Client: The target is 6-carboxy-5,6,7,8-tetrahydropterin synthase: MYQLAICRDFIAQHYLVGGDWGAENQRHSHHYRVEIQIEHDRLDSHGYLIDIVDLENALSAVIERFKDVTLNDLSEFDGLNPSLEHFARIIHEGLQSRLDFGEQKLIVKLWENERDWAGYRE

The starting nanobody is: EVQLQASGGGLVQAGGSLRLSCAASRSLLDYLAQGWYRQAPGKQRELVASIKLNGKTEYPDSVKGRFAISRDNAENTVYLQMNSLKPEDTAVYYCNTLGYSGKQFWGQGTQVTVSS

In silico complex, binder last:
Amino acid sequence: MYQLAICRDFIAQHYLVGGDWGAENQRHSHHYRVEIQIEHDRLDSHGYLIDIVDLENALSAVIERFKDVTLNDLSEFDGLNPSLEHFARIIHEGLQSRLDFGEQKLIVKLWENERDWAGYRE
Amino acid sequence: EVQLQASGGGLVQAGGSLRLSCAASRSLLDYLAQGWYRQAPGKQRELVASIKLNGKTEYPDSVKGRFAISRDNAENTVYLQMNSLKPEDTAVYYCNTLGYSGKQFWGQGTQVTVSS
Repeated sequence: MYQLAICRDFIAQHYLVGGDWGAENQRHSHHYRVEIQIEHDRLDSHGYLIDIVDLENALSAVIERFKDVTLNDLSEFDGLNPSLEHFARIIHEGLQSRLDFGEQKLIVKLWENERDWAGYRE
Repeated sequence: EVQLQASGGGLVQAGGSLRLSCAASRSLLDYLAQGWYRQAPGKQRELVASIKLNGKTEYPDSVKGRFAISRDNAENTVYLQMNSLKPEDTAVYYCNTLGYSGKQFWGQGTQVTVSS
């Protein structure tokens, strides 16, 4: 299997809903890191998985949607607590809407701090 | 909350074609998938076409090869092209969009009537 990965950092805010969570019910910030991994067993005729510039541009476009906002205000999070797991899926789907990955596997990992992460893959 | 407006229904003879449109008040890219459903009198609402964010489509066997769903992301509009229509396709057709929470957002229906 061939693998390619890129990473980006960004800041966004959120708060928990649907209960009395004390401080978690208040808007607060996270420093997110997102890692995008592509896997496939074949390369194209030029020896590449996917054009890394295209992948970087798509990831930057996805991040522009989410950076420096309160996630709860976005349509993607309607009826949804903005957990790390949900957010990882939303980023995954946002990339799928911007690039054709064909048979290549797209894997998203999302950190909300130095240590803890959630991921999404099909 | 996203608003959906379905249109394009009408009366058509068997073997004919219709194209339904569903305009959304927000970007369809904010949601997981869009779909068309139909409900005939006395029957349950059933899926007839779906399209995911990545463009992958699905159809039940009853309409496969005759119906085609498409999405224009710039116009926030989903279409259903219905060809080779049969009297059993007569129903109210509804569009929807599926949110990440699993919540479905529905448009008002549009009547399709296929005469024999």

Consultant: All the structures and binding outcomes here are computed, and none has been checked by experiment.

Client: Numbering each chain sequentially, the binder's Leu32 in CDR1 touches target Arg89, and its Tyr100 in CDR3 touches target Glu76, Ile90 and Glu93. Does L32Q with Y100H improve or worsen predicted binding?

Consultant: It worsens it greatly, leaving no reliable pose. Both substitutions reduce hydrophobic surface, but their effects can't be separated. The starting design remains the parent.

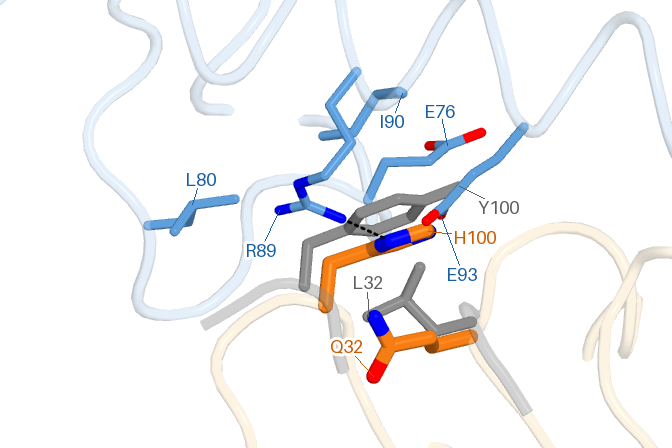
Y100H and L32Q near target Glu76, Arg89, Ile90 and Glu93, with old side chains gray, new ones orange and target residues blue. In every panel, a dashed line is a polar contact in that particular model; the text goes by what most predictions agree on, which may be fewer bonds.

Client: Binder Leu29 grazes target Ser97, and binder Ser101 rests on target Gly79 and Leu80. Does binding rise after L29K with S101G?

Consultant: No, it is predicted to fall, and the binder's placement becomes uncertain. The added charge or a looser CDR3 could be responsible.

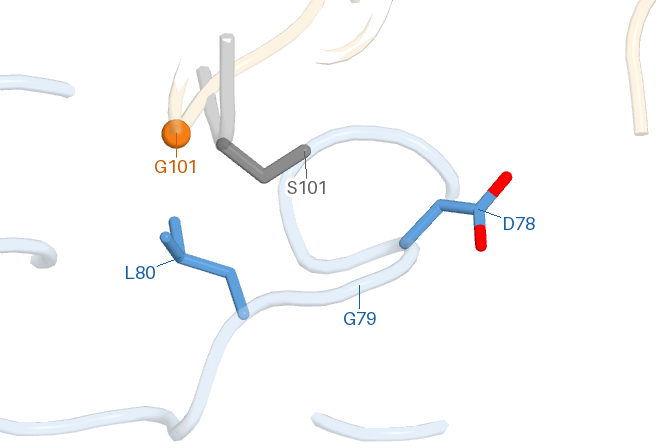
S101G laid onto the parent's pose, beside target Asp78, Gly79 and Leu80.

Client: How should Y100N alone rank, replacing the ring that lies against target Glu76, Ile90 and Glu93?

Consultant: Far below the parent in predicted binding, with no dependable pose. Asparagine is probably too short to cover that patch.

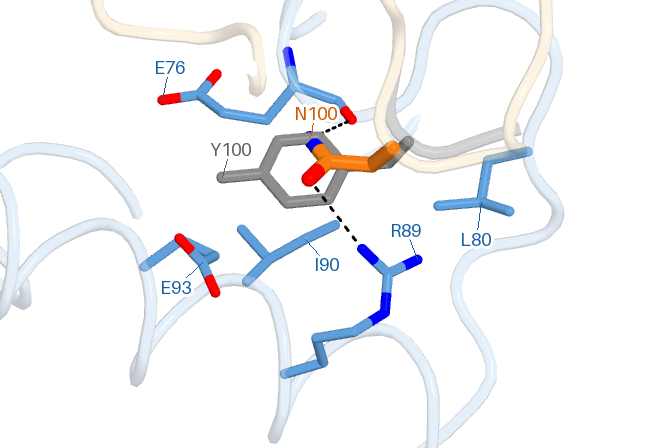
Y100N near target Glu76, Ile90 and Glu93.

Client: Binder Leu53 in CDR2 meets target Glu93 and Ser97, while Ser101 has its Gly79 and Leu80 contacts. If the parent acquires L53I and S101Y, which way would binding move?

Consultant: Upward, by prediction, so this becomes the parent. The pose shifts, and Ile53 lies against target Ser97 and Arg98. Tyr101 packs against target Leu80, His86, Arg89 and Ile90, hydrogen-bonds to His86, and uses its backbone to bond to Glu93. Binder Arg26 also gains a salt bridge with target Asp78. Filling that partly hydrophobic patch plausibly helps, though two residues change together.

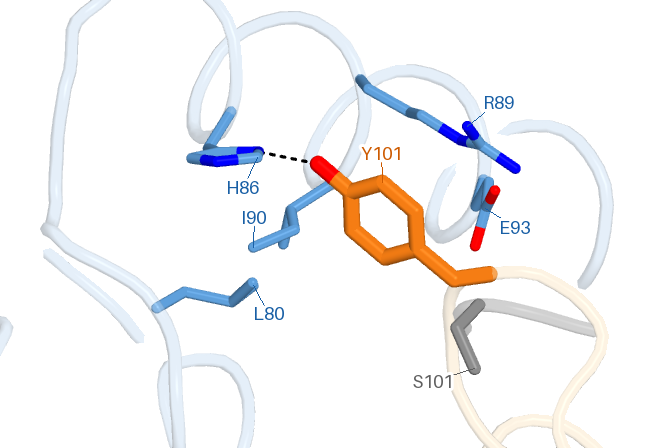
S101Y, with the old binder laid onto the new pose, among target Leu80, His86, Arg89, Ile90 and Glu93.

Client: Binder Leu32 now touches target Glu93 and Ser97, and Tyr101 occupies that patch. Which binds more strongly, the parent or L32G with Y101R?

Consultant: The parent is predicted to be much stronger; the variant finds no convincing pose. Glycine removes packing, and arginine may put positive charge near target Arg89. Either could hurt.

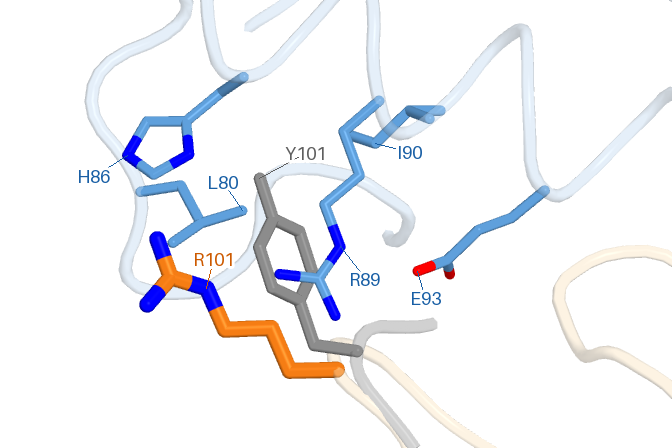
Y101R laid onto the parent's pose, near target Leu80, His86, Arg89 and Ile90.

Client: Does Y101N, replacing the ring that hydrogen-bonds to target His86, make the binder stickier?

Consultant: No, less sticky in the prediction. The pose shifts, and Asn101 only brushes target Asp78, Gly79 and Leu80. A small polar side chain seems a poor partner for the leucine and isoleucine in this patch.

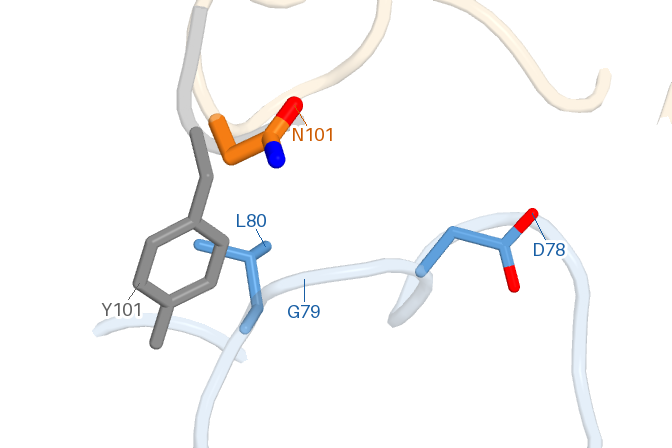
Y101N, with the old binder laid onto the new pose, beside target Asp78, Gly79 and Leu80.

Client: Binder Ile53 touches target Ser97 and Arg98, and Tyr100 still covers target Glu76, Ile90 and Glu93. Does I53V with Y100V help or harm binding?

Consultant: The predicted harm is large, and no trustworthy pose emerges. Both side chains shrink. Given Y100N, I suspect the lost ring, though this pair can't establish that.

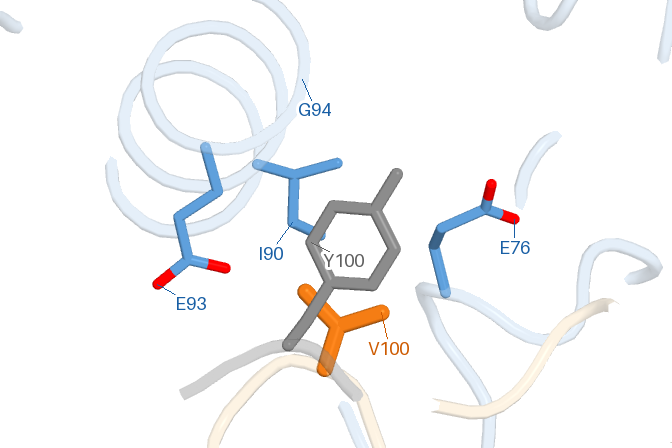
Y100V near target Glu76, Ile90 and Glu93.

Client: Does binding rise after Y101G, at the position touching target Leu80, His86, Arg89 and Ile90?

Consultant: No, predicted binding falls steeply, without a settled pose. Glycine can still make backbone hydrogen bonds, so missing side-chain packing or extra flexibility is the likelier cause.

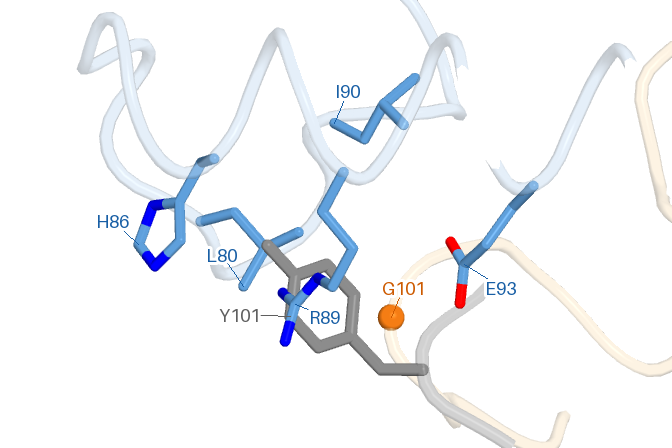
Y101G near target Leu80, His86, Arg89 and Ile90.

Client: Where does L32Y rank, changing the leucine against target Glu93 and Ser97?

Consultant: Far below the parent, computationally, with no clear placement. A rigid ring may not fit where leucine meets the target helix.

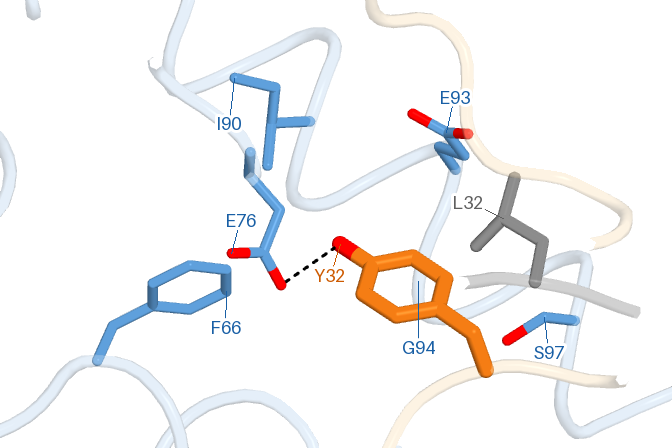
L32Y near target Ile90, Glu93, Gly94 and Ser97.

Client: Suppose the parent acquires L32Y together with Y101W, altering both that helix contact and the one around target His86. Where does binding go?

Consultant: Sharply downward in the prediction, and the pose is unresolved. L32Y does that alone, so we learn little about tryptophan at 101.

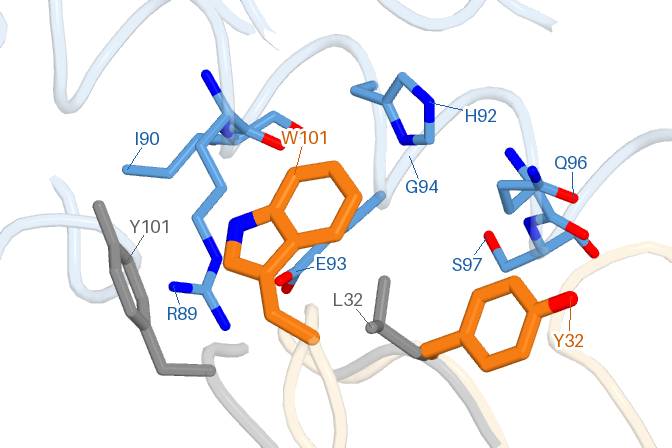
Y101W and L32Y laid onto the parent's pose, near target Arg89, Ile90, Glu93 and Ser97.

Client: Binder Asp30 in CDR1 forms a salt bridge with target Arg65 and a hydrogen bond to Ser75. Which is stronger, the parent or D30F with Y100W, which also changes the ring over target Ile90?

Consultant: The parent, by a wide predicted margin. The variant has no credible pose. Tryptophan may be too bulky, but the change at 30 clouds that reading.

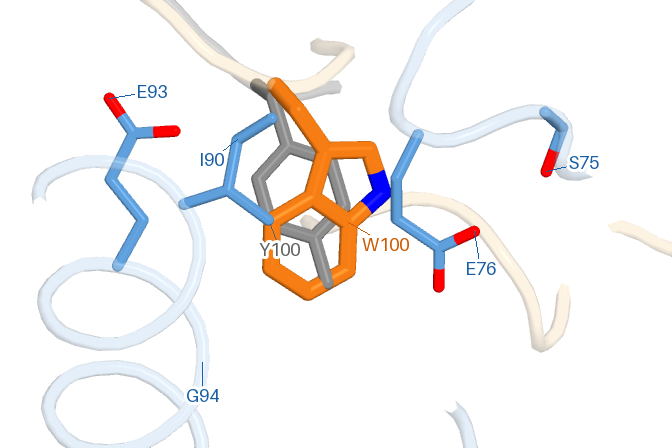
Y100W near target Glu76, Ile90 and Glu93.

Client: Does reverting with I53L, beside target Ser97 and Arg98, make it stickier?

Consultant: No, it is predicted to be about equally sticky, and the parent keeps Ile53. Leucine touches the same residues and adds backbone hydrogen bonding with Ser97. Since either isomer serves, the earlier gain probably comes from S101Y.

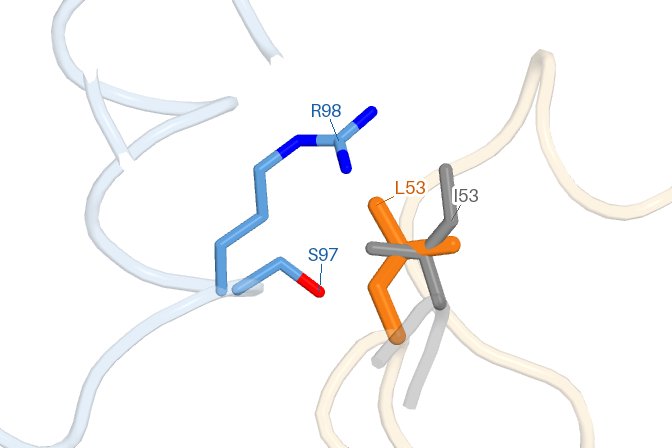
I53L beside target Ser97 and Arg98.

Client: Does I53Q with Y100N improve or worsen things, given the parent's contacts with target Ser97 and Arg98 at the first position and Glu76, Ile90 and Glu93 at the second?

Consultant: It worsens predicted binding severely, yielding no reliable pose. Y100N alone is just as damaging in the starting design, so glutamine's effect stays unknown.

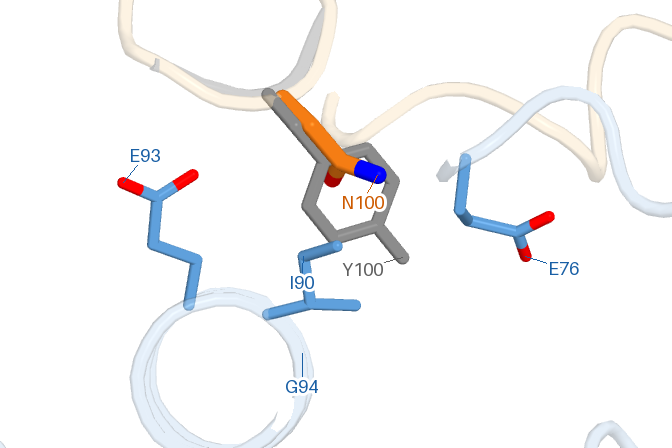
Y100N laid onto the parent's pose, near target Glu76, Ile90 and Glu93.

Client: Does binding rise after D30S with Y100F, changing the partners of target Arg65 and Ile90, respectively?

Consultant: No, it is expected to drop a long way, and the placement is uncertain. Phenylalanine keeps the ring but has no polar group to offer the nearby glutamates, while serine gives up the salt bridge. I can't apportion the loss.

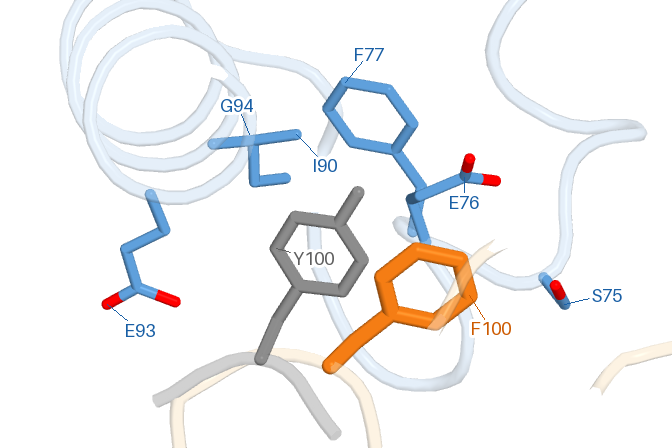
Y100F near target Glu76, Ile90 and Glu93.

Client: How does L32M rank, at the contact with target Glu93 and Ser97?

Consultant: Below the parent in predicted binding. Methionine touches both residues too, and binder Tyr100 even gains target Gly94, so the contacts don't explain it. Leucine's branched, less flexible shape may fit better.

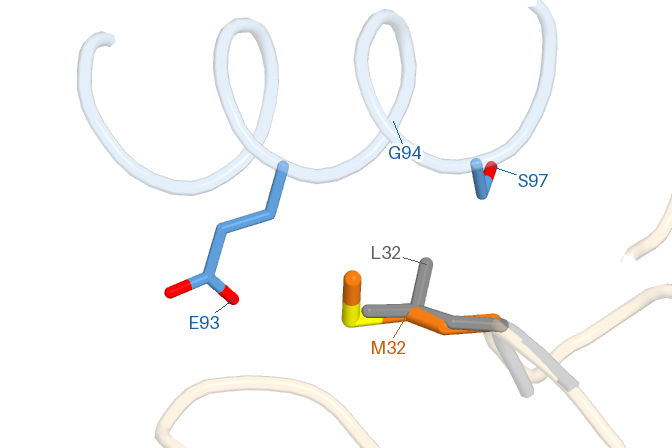
L32M beside target Glu93, Gly94 and Ser97.

Client: If the parent acquires D30S and Y100Q, replacing the bridge to target Arg65 and the ring between target Glu76 and Glu93, which way does binding move?

Consultant: Far downward, as modelled, with no dependable pose. Glutamine can hydrogen-bond but lacks a ring's flat surface, which may matter. Again, D30S could share the blame.

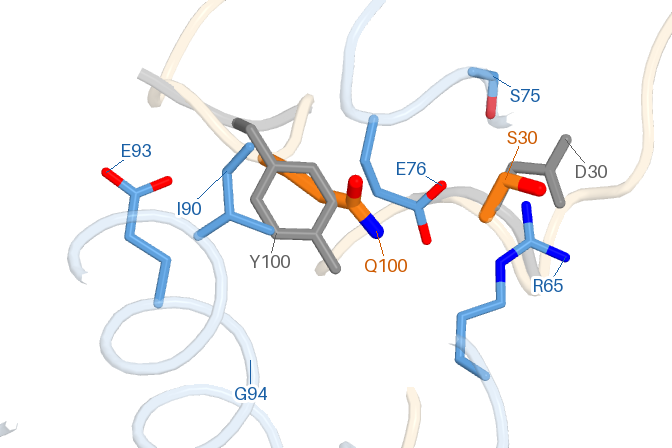
Y100Q and D30S laid onto the parent's pose, near target Arg65, Glu76, Ile90 and Glu93.

Client: Rank D30Y against the parent, whose aspartate bonds to target Arg65 and Ser75. Which binds more strongly?

Consultant: The variant is predicted to be stronger and becomes the parent. Tyr30 gives up both bonds and packs against Arg65. Aromatic rings pair well with arginine, and removing a negative charge near target Glu76 may help too. Evidently the salt bridge is dispensable.

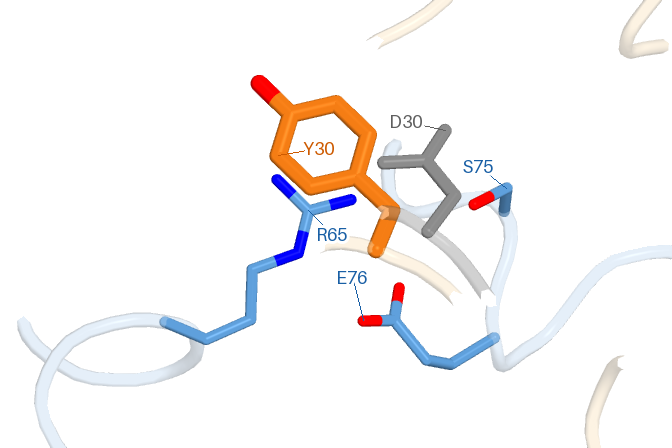
D30Y beside target Arg65, Ser75 and Glu76.

Client: Binder Tyr100 touches target Glu76, Ile90 and Glu93, and Tyr101 touches target Leu80, His86, Arg89 and Ile90. Does Y100H with Y101V make it stickier?

Consultant: Yes, stickier by prediction, and both substitutions are kept. His100 retains the packing and adds a hydrogen bond to Glu93. Val101 loses the His86 hydrogen bond but keeps all four packing partners and the backbone bond to Glu93. Binder Val2 and Arg26 gain hydrogen bonds to target Asp78 and Asp73, respectively, while the binder's Leu32 and Ile53 leave Ser97.

Neither substitution can take sole credit. The earlier loss with Y100H may reflect its partner L32Q or the different parent.

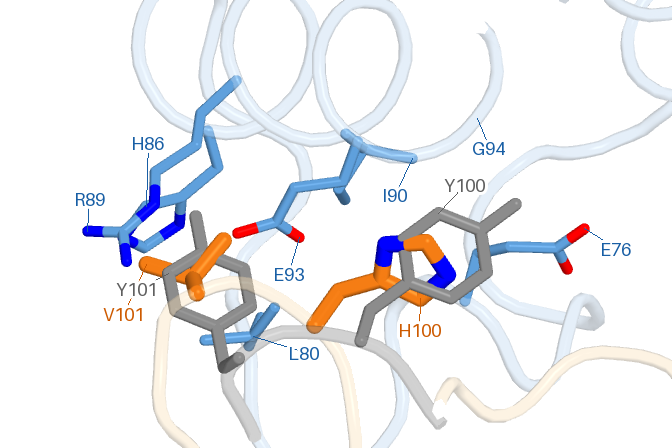
Y101V and Y100H among target Glu76, Leu80, His86, Arg89, Ile90 and Glu93.

Client: Which design is best overall, and what does this target want?

Consultant: That last one, carrying D30Y, L53I, Y100H and S101V relative to the start: EVQLQASGGGLVQAGGSLRLSCAASRSLLYYLAQGWYRQAPGKQRELVASIKINGKTEYPDSVKGRFAISRDNAENTVYLQMNSLKPEDTAVYYCNTLGHVGKQFWGQGTQVTVSS

Its predicted binding is far better than the starting design's, though the modelled interface is only moderately certain.

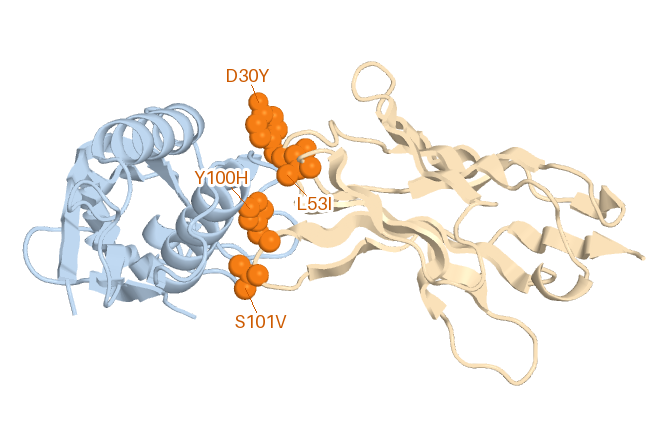
The final complex, with the target pale blue, the binder pale orange and side chains that differ from the start as orange spheres.

Consultant: The predictions favor an interface centered on binder positions 100 and 101. At 100, they prefer a ring with a polar group, tyrosine or histidine, against target Glu76, Ile90 and Glu93. At 101, they prefer hydrophobic surface against target Leu80, His86, Arg89 and Ile90, from tyrosine or, alongside His100, valine.

In CDR1, they favor tyrosine at 30 against target Arg65 and leucine at 32 against target Glu93. Binder Arg26 and Tyr31 add polar contacts to target Asp78, though neither is varied here. Position 53 accepts leucine or isoleucine.

They argue against asparagine at 100, glycine or asparagine at 101, and tyrosine or methionine at 32. Other unfavorable residues appear only in pairs, so the evidence against them is weaker.